Researcher: A glutamine on a short helix meets several nanobody residues at this site. The target is an antitoxin Xre/MbcA/ParS-like toxin-binding domain-containing protein from Alphaproteobacteria.

Target sequence: MKEVEARMTAEARNAVLESGDWLTAAQIVQISGFSATNPSDQPTKWKEDGRIFAVPHRGVDYFPGYALDPATNYRPVDALAAVLAVFRGRKDDWGLAYWFASINSCLGSKRPQDLLMSEPARVVAAAEDEVAGVLHG

Starting nanobody: QLQLQESGPGLVKPSETLSLTCTVSGGSVKSIPYLWGWIRQPPGKGLEWIGHIFAGGKTEYEPSLENRVTISVDTSKNQFSLKLSSVTAADTAVYYCARQVLDTDNIHRGQGTLVTVSS

Here is the predicted structure of the unmutated complex.
Amino acid sequence: MKEVEARMTAEARNAVLESGDWLTAAQIVQISGFSATNPSDQPTKWKEDGRIFAVPHRGVDYFPGYALDPATNYRPVDALAAVLAVFRGRKDDWGLAYWFASINSCLGSKRPQDLLMSEPARVVAAAEDEVAGVLHG
Amino acid sequence: QLQLQESGPGLVKPSETLSLTCTVSGGSVKSIPYLWGWIRQPPGKGLEWIGHIFAGGKTEYEPSLENRVTISVDTSKNQFSLKLSSVTAADTAVYYCARQVLDTDNIHRGQGTLVTVSS
């Protein structure tokens, strides 16, 4: 039972990491050209400030590429912070990653990660609906 | 099953522009954690880095070639390309396209295509 559950968890996590681009903080700094010494341009600071999340995998934090906006030089899209605020205290980092990677009926059977950039208000509303359903039952 | 395939003319006249295309299959040129680049090997010499392009369009070029090189991406065809202007016989080489994982030495290269600069 415990061994089977651990294997299924590892398979699910690998599927999420394979479902899109996931980047280390160093890779984000490299593509953006941010100064390594500017604290406001550090992905770890963005995470601390609730602007983005990362999943830990084998001792390294991986940030979701679907939330990095090329128009702002790969800074987090504003809607992500709104979604993270909705889920505060309700989902951990992997729980967030699973929610973004899963087909969502509020989004016409599309994944929130595929709509975050193009239809951010819909993704925020889907997160609110998820939390409202849990609270009311 | 990533595959990179170089294509373009194998013979280019001096002073003209060498133009090559790399077609990507089993992956996407829009994928963020990668560099898409060109390297070459002149006859009897080692590999020379030409340059690369990031998913967002930023480029870096070998300084000695910088004023003659353009690397670009066509996301609709899942391709990236090399243009090298004002070629001379010194530009005769086997040209390889490549994908590199950012912040690593993980590089996947195509099979290469010979370009001869000759009258």
């Amino acid at each position: 039972m415990k061994e089977v559950e651990a294997r299924m968890t590892a398979e699910a996590r690998n599927a999420v990491l394979e479902s899109g681009d996931w980047l280390t903080a160093a890779q984000i700094v490299q593509i953006s050209g941010f100064s390594a010494t500017n604290p406001s341009d550090q992905p770890t600071k963005w995470k601390e400030d609730g602007r983005i999340f990362a999943v830990p995998h084998r001792g390294v934090d991986y940030f979701p590429g679907y939330a990095l906006d090329p128009a702002t030089n790969y800074r987090p899209v504003d809607a992500l912070a709104a979604v993270l605020a909705v889920f505060r205290g309700r989902k951990d980092d992997w729980g967030l990653a699973y929610w973004f990677a899963s087909i969502n009926s509020c989004l016409g059977s599309k994944r929130p990660q595929d709509l975050l950039m193009s239809e951010p208000a819909r993704v925020v509303a889907a997160a609110e609906d998820e939390v409202a359903g849990v609270l009311h039952g | 099953q990533l595959q990179l395939q170089e294509s373009g003319p194998g013979l280019v006249k001096p002073s003209e522009t060498l133009s090559l295309t790399c077609t990507v299959s089993g992956g996407s040129v829009k994928s963020i954690p990668y560099l898409w680049g060109w390297i070459r090997q002149p006859p009897g010499k080692g590999l020379e880095w030409i340059g690369h392009i990031f998913a967002g369009g930023k480029t870096e070029y070998e300084p000695s070639l910088e004023n003659r090189v353009t690397i670009s991406v066509d996301t609709s065809k899942n391709q990236f390309s090399l243009k090298l202007s004002s070629v001379t016989a010194a530009d005769t080489a086997v040209y390889y396209c490549a994908r590199q994982v950012l912040d690593t030495d993980n590089i996947h290269r195509g099979q290469g295509t010979l370009v001869t600069v000759s009258s």

Modeller: The structures and outcomes here are all computed, not measured. Numbering is sequential along each chain, making that glutamine target Gln30. The nanobody's CDR2 and CDR3 loops meet its helix, while CDR1 reaches target loops around Asp21 and Tyr74.

Researcher: Binder Leu102, in CDR3, packs against target Gln27, Gln30 and Ile31, and its backbone hydrogen-bonds to Gln27. How does p.Leu102Asp change predicted binding?

Modeller: It erodes it severely, so the starting design remains the reference, our best so far. No reliable pose emerges. Burying a charge against the helix is probably costly.

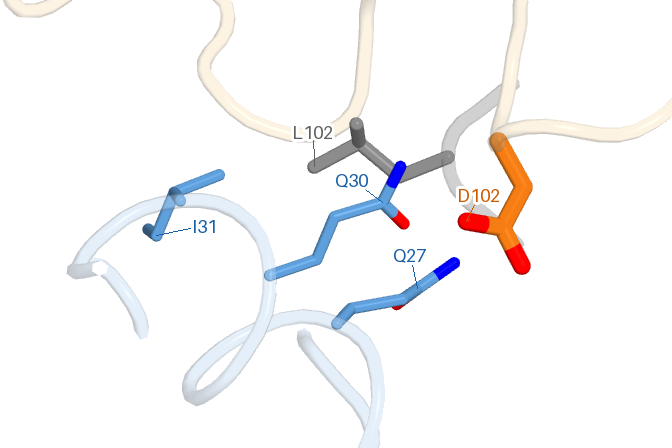
Binder p.Leu102Asp is overlaid on the reference pose, with the old side chain gray, the new one orange, and target Gln27, Gln30 and Ile31 blue. These views use one predicted model apiece and draw its polar contacts as dashes; some don't hold up in repeat predictions, and the text doesn't count them.

Researcher: Does p.Leu102Ser, replacing the same helix-facing leucine, hold the target more firmly?

Modeller: No, far less firmly in the prediction, with no dependable placement. Serine is uncharged, which suggests that losing nonpolar packing is itself harmful.

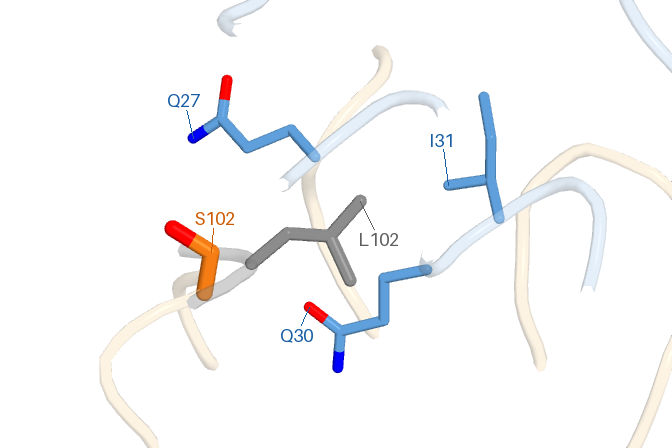
Binder p.Leu102Ser is overlaid on the reference pose beside target Gln27, Gln30 and Ile31.

Researcher: Next door, binder Asp103 hydrogen-bonds through its backbone to target Gln30. With p.Asp103Ser, do we lose affinity?

Modeller: Yes, predicted affinity falls sharply, and the pose is uncertain. Serine has the same backbone, so that contact doesn't explain the loss.

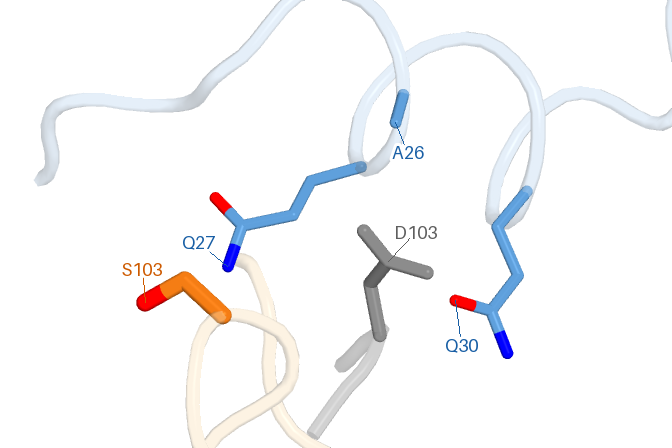
Binder p.Asp103Ser is overlaid on the reference pose beside target Ala26, Gln27 and Gln30.

Researcher: Binder Leu35 in CDR1 grazes target Gln30, and Val101 in CDR3 grazes target Gln27. How do p.Leu35Phe and p.Val101Ile together affect the favourability of binding?

Modeller: Computed favourability goes down steeply, leaving no trustworthy pose. Extra bulk may crowd the loops, though neither substitution can be blamed individually.

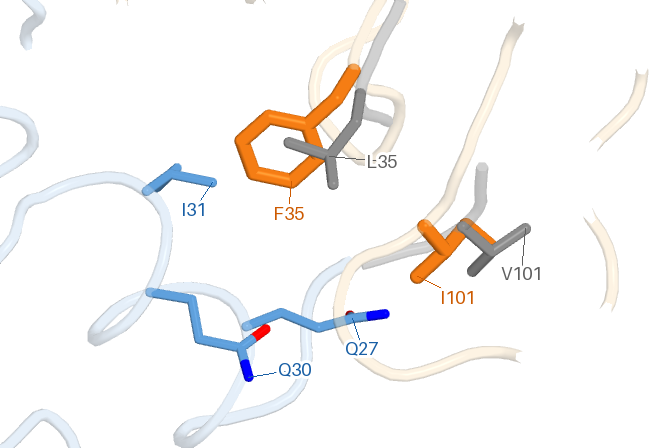
Binder p.Leu35Phe and p.Val101Ile appear with target Gln27, Gln30 and Ile31.

Researcher: In CDR2, Phe54 rests against target Gln30 and Ile31, and Lys58 hydrogen-bonds to Gln30's backbone. How does a variant with p.Phe54Ser, p.Lys58Ala and, in CDR3, p.Asp103Gln stack up?

Modeller: Far behind the reference in predicted binding, without a settled pose. All three replaced residues contact target Gln30, so the grip there may be disrupted.

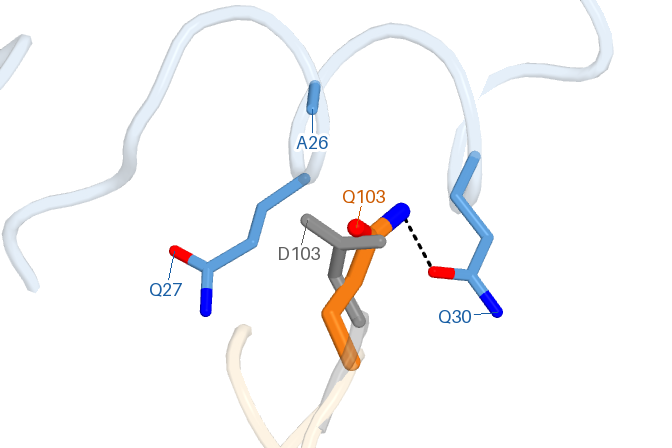
Binder p.Asp103Gln appears with target Ala26, Gln27 and Gln30.

Researcher: Does p.Phe54Tyr, changing that ring against target Gln30 and Ile31, damage the interface?

Modeller: No, it is predicted to benefit binding greatly, and becomes the reference. Tyrosine packs against the same pair. Its hydroxyl may suit the polar surroundings, but the contacts don't explain so large a gain.

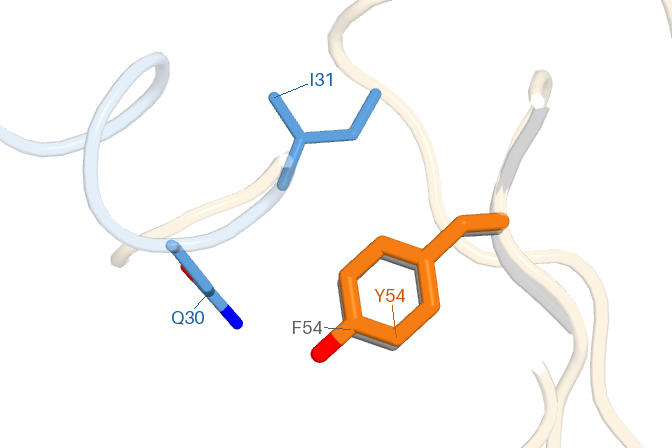
Binder p.Phe54Tyr appears with target Gln30 and Ile31.

Researcher: The next step replaces that tyrosine and the lysine bonded to target Gln30. What do p.Tyr54Leu and p.Lys58Phe do?

Modeller: They badly erode predicted binding, and the placement becomes unreliable. Leucine lacks the flat ring and phenylalanine lacks lysine's hydrogen-bond donor; either loss could matter.

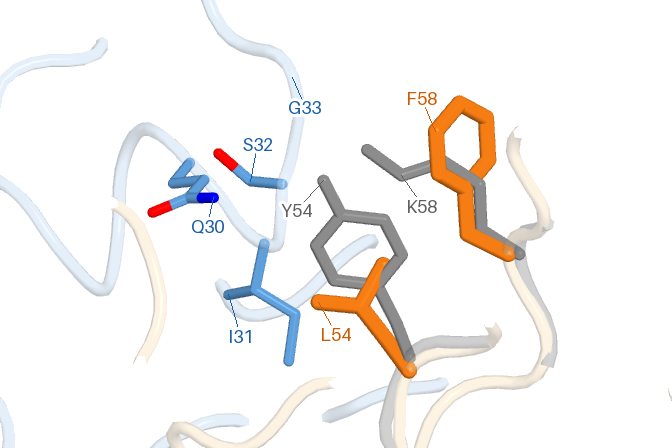
Binder p.Lys58Phe and p.Tyr54Leu are overlaid on the reference pose beside target Gln30, Ile31, Ser32 and Gly33.

Researcher: Changing only that lysine at target Gln30's backbone, does p.Lys58Met give a firmer hold?

Modeller: No, the modelled hold is much weaker, with no credible pose. Methionine has similar length but no charged amine, so positive charge, hydrogen-bond donation or both probably matter.

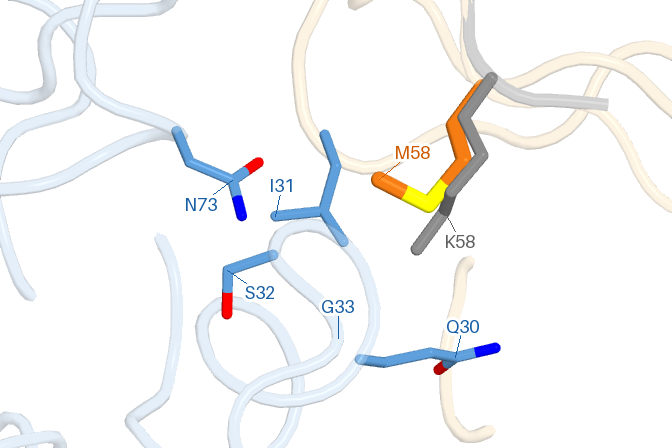
Binder p.Lys58Met is overlaid on the reference pose beside target Gln30, Ile31, Ser32, Gly33 and Asn73.

Researcher: In this reference, CDR1's Pro33 lies against target Asp21 and Leu23, and binder Leu102 against target Gln27 and Gln30. Do p.Pro33Ile and p.Leu102Val cost affinity?

Modeller: No, predicted affinity rises, and both carry forward. Ile33 keeps proline's partners. Val102 keeps leucine's packing and backbone bond, and also reaches target Ile31. Elsewhere, binder Tyr54 gains a hydrogen bond to target Gln30, while binder Asp103 loses packing against target Ala26. Together, the branched side chains may seat the loops better.

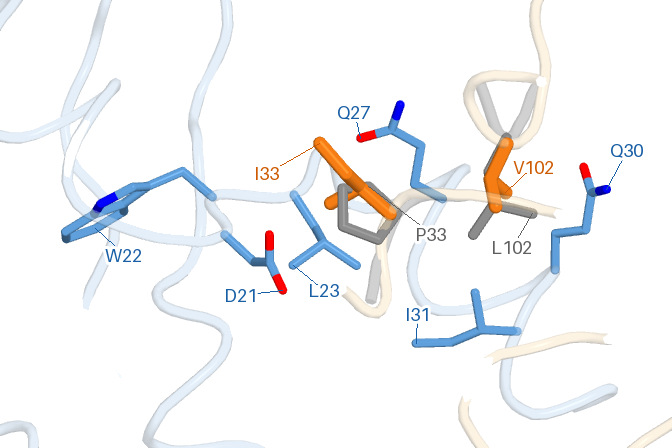
Binder p.Leu102Val and p.Pro33Ile appear with target Asp21, Trp22, Leu23, Gln27, Gln30 and Ile31.

Researcher: Binder Val101 only brushes target Gln27. What happens to binding favourability with p.Val101Asp?

Modeller: It drops sharply in the prediction, and the pose is unresolved. So faint a contact hardly explains that; valine may instead support CDR3's shape.

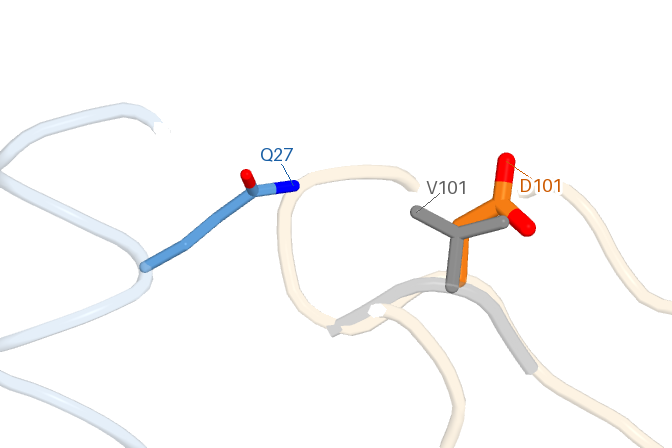
Binder p.Val101Asp is overlaid on the reference pose beside target Gln27.

Researcher: In CDR2, Ala55 skims target Tyr74, and Gly56's backbone hydrogen-bonds to it. How do p.Ala55Val and p.Gly56Ile, combined with p.Val101Asp, compare with the reference?

Modeller: Far behind on modelled binding, with no convincing placement. Since p.Val101Asp is harmful alone, this step says little about the other two.

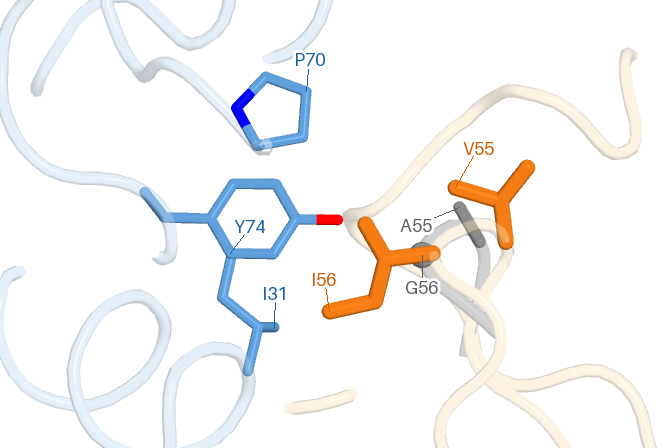
Binder p.Gly56Ile and p.Ala55Val are overlaid on the reference pose beside target Ile31, Pro70 and Tyr74.

Researcher: Binder Ile33 touches target Asp21 and Leu23, Ala55 skims target Tyr74, and Val102 sits on the helix. Do p.Ile33Tyr, p.Ala55Leu and p.Val102Ile harm the interface?

Modeller: Yes, binding is expected to suffer greatly. Tyr33 trades target Leu23 for Trp22, Leu55 still only skims target Tyr74, and Ile102 loses packing against target Gln30. Collectively, the larger side chains seem to fit less well.

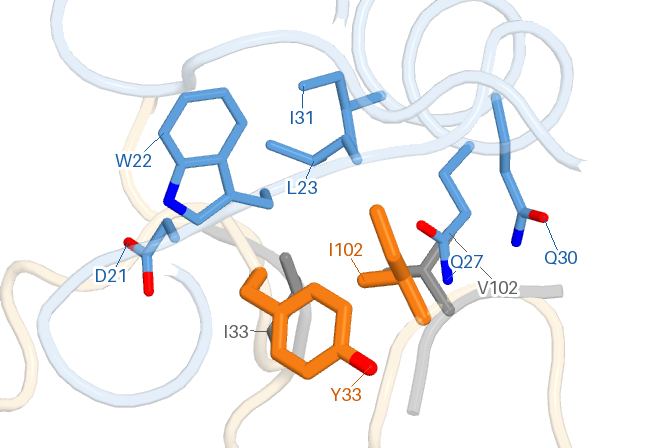
Binder p.Val102Ile and p.Ile33Tyr appear with target Asp21, Trp22, Leu23, Gln27, Gln30 and Ile31.

Researcher: CDR1's Ser31 hydrogen-bonds to target Asp21, while binder Leu35 grazes target Gln30 and Lys58 bonds to its backbone. How do p.Ser31Arg, p.Leu35Ser and p.Lys58Arg change binding?

Modeller: They boost predicted binding, and all join the reference. Arg31 forms a salt bridge with target Asp21, and Ser35 makes no lasting contact. Arg58 hydrogen-bonds to the backbones of target Gln30 and Ile31 and lies against Ser32 and Gly33. Arginine's reach and multiple donors plausibly help, though no substitution is isolated.

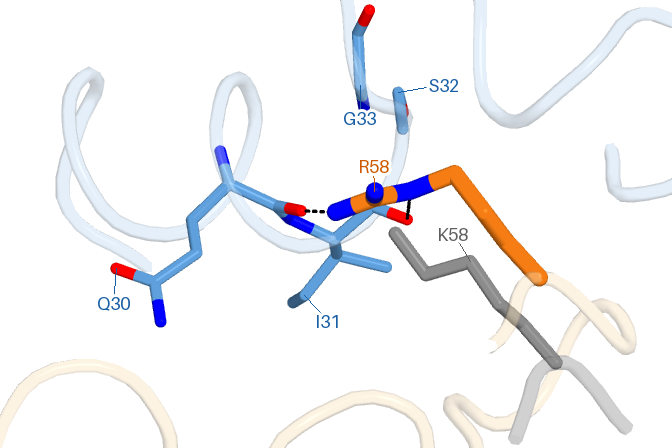
Binder p.Lys58Arg appears with target Gln30, Ile31, Ser32 and Gly33.

Researcher: CDR1's Ile32 nestles among target Asp21, Leu23, Ile31, Leu68 and Tyr74, with a backbone bond to Asp21. Does p.Ile32Tyr, with p.Val102Leu on the helix, bind more firmly?

Modeller: No, less firmly by prediction. Tyr32 swaps packing against target Leu68 for a hydrogen bond to its backbone, and touches target Gly65. Leu102 keeps valine's contacts, and binder Asp103 gains a backbone bond to target Gln30. The contacts don't explain the decline, but added hydrogen bonds evidently guarantee nothing.

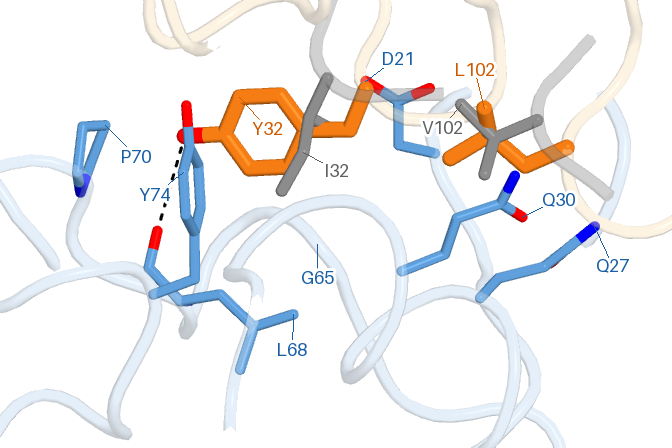
Binder p.Ile32Tyr and p.Val102Leu appear with target Asp21, Gln27, Gln30, Gly65, Leu68, Pro70 and Tyr74.

Researcher: Binder Arg31 pairs with target Asp21, Ala55 brushes target Tyr74, and Val102 covers target Gln27, Gln30 and Ile31. Do we lose affinity with p.Arg31Tyr, p.Ala55Met and p.Val102Ser?

Modeller: Yes, computed affinity falls steeply. Tyr31 touches target Asp21 without a salt bridge, and Met55 remains peripheral. Ser102 keeps its backbone bond but packs only against target Ile31. Binder Ile32 also loses target Ile31, and Tyr54 its hydrogen bond to target Gln30. Lost charge pairing and packing may both contribute.

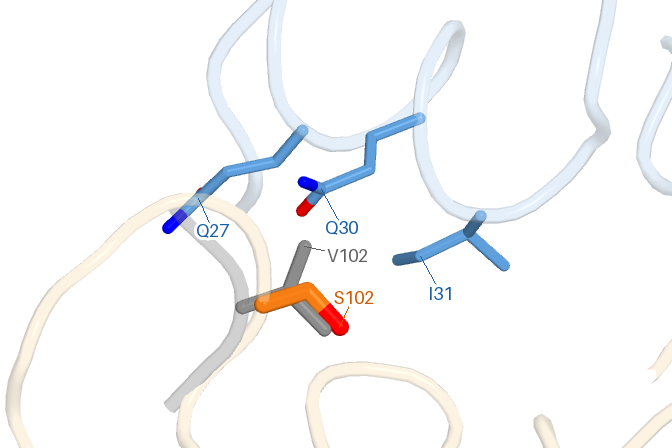
Binder p.Val102Ser appears with target Gln27, Gln30 and Ile31.

Researcher: Which design comes out best overall?

Modeller: The current reference, carrying p.Ser31Arg, p.Pro33Ile, p.Leu35Ser, p.Phe54Tyr, p.Lys58Arg and p.Leu102Val. Its interface is confidently modelled, and its predicted binding far exceeds the starting design's.

Its sequence: QLQLQESGPGLVKPSETLSLTCTVSGGSVKRIIYSWGWIRQPPGKGLEWIGHIYAGGRTEYEPSLENRVTISVDTSKNQFSLKLSSVTAADTAVYYCARQVVDTDNIHRGQGTLVTVSS

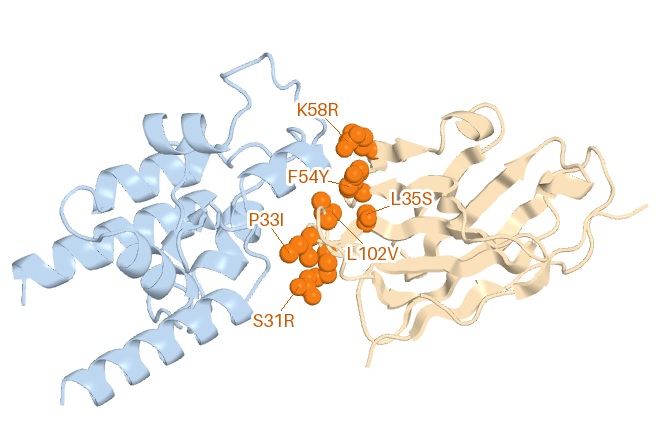
The whole final complex shows the target pale blue and the binder pale orange, with side chains that differ from the start as orange spheres.

Researcher: So what does this target want from a binder?

Modeller: At the target helix, the predictions favor tyrosine at binder position 54, a long, positive hydrogen-bond donor at 58, and a compact nonpolar residue at 102. Around target Asp21 and Leu23, they favor arginine at binder 31 and isoleucines at 32 and 33. The backbones of binder 32, 56 and 102 add hydrogen bonds. Among the gains, only Tyr54 is isolated; the others come in groups.

They also favor keeping binder Val101 and Asp103, and avoiding aspartate or serine at 102 and nonpolar residues at 58. Extra bulk at 32, 33, 35 or 55 deserves caution, though that evidence comes only from combined substitutions.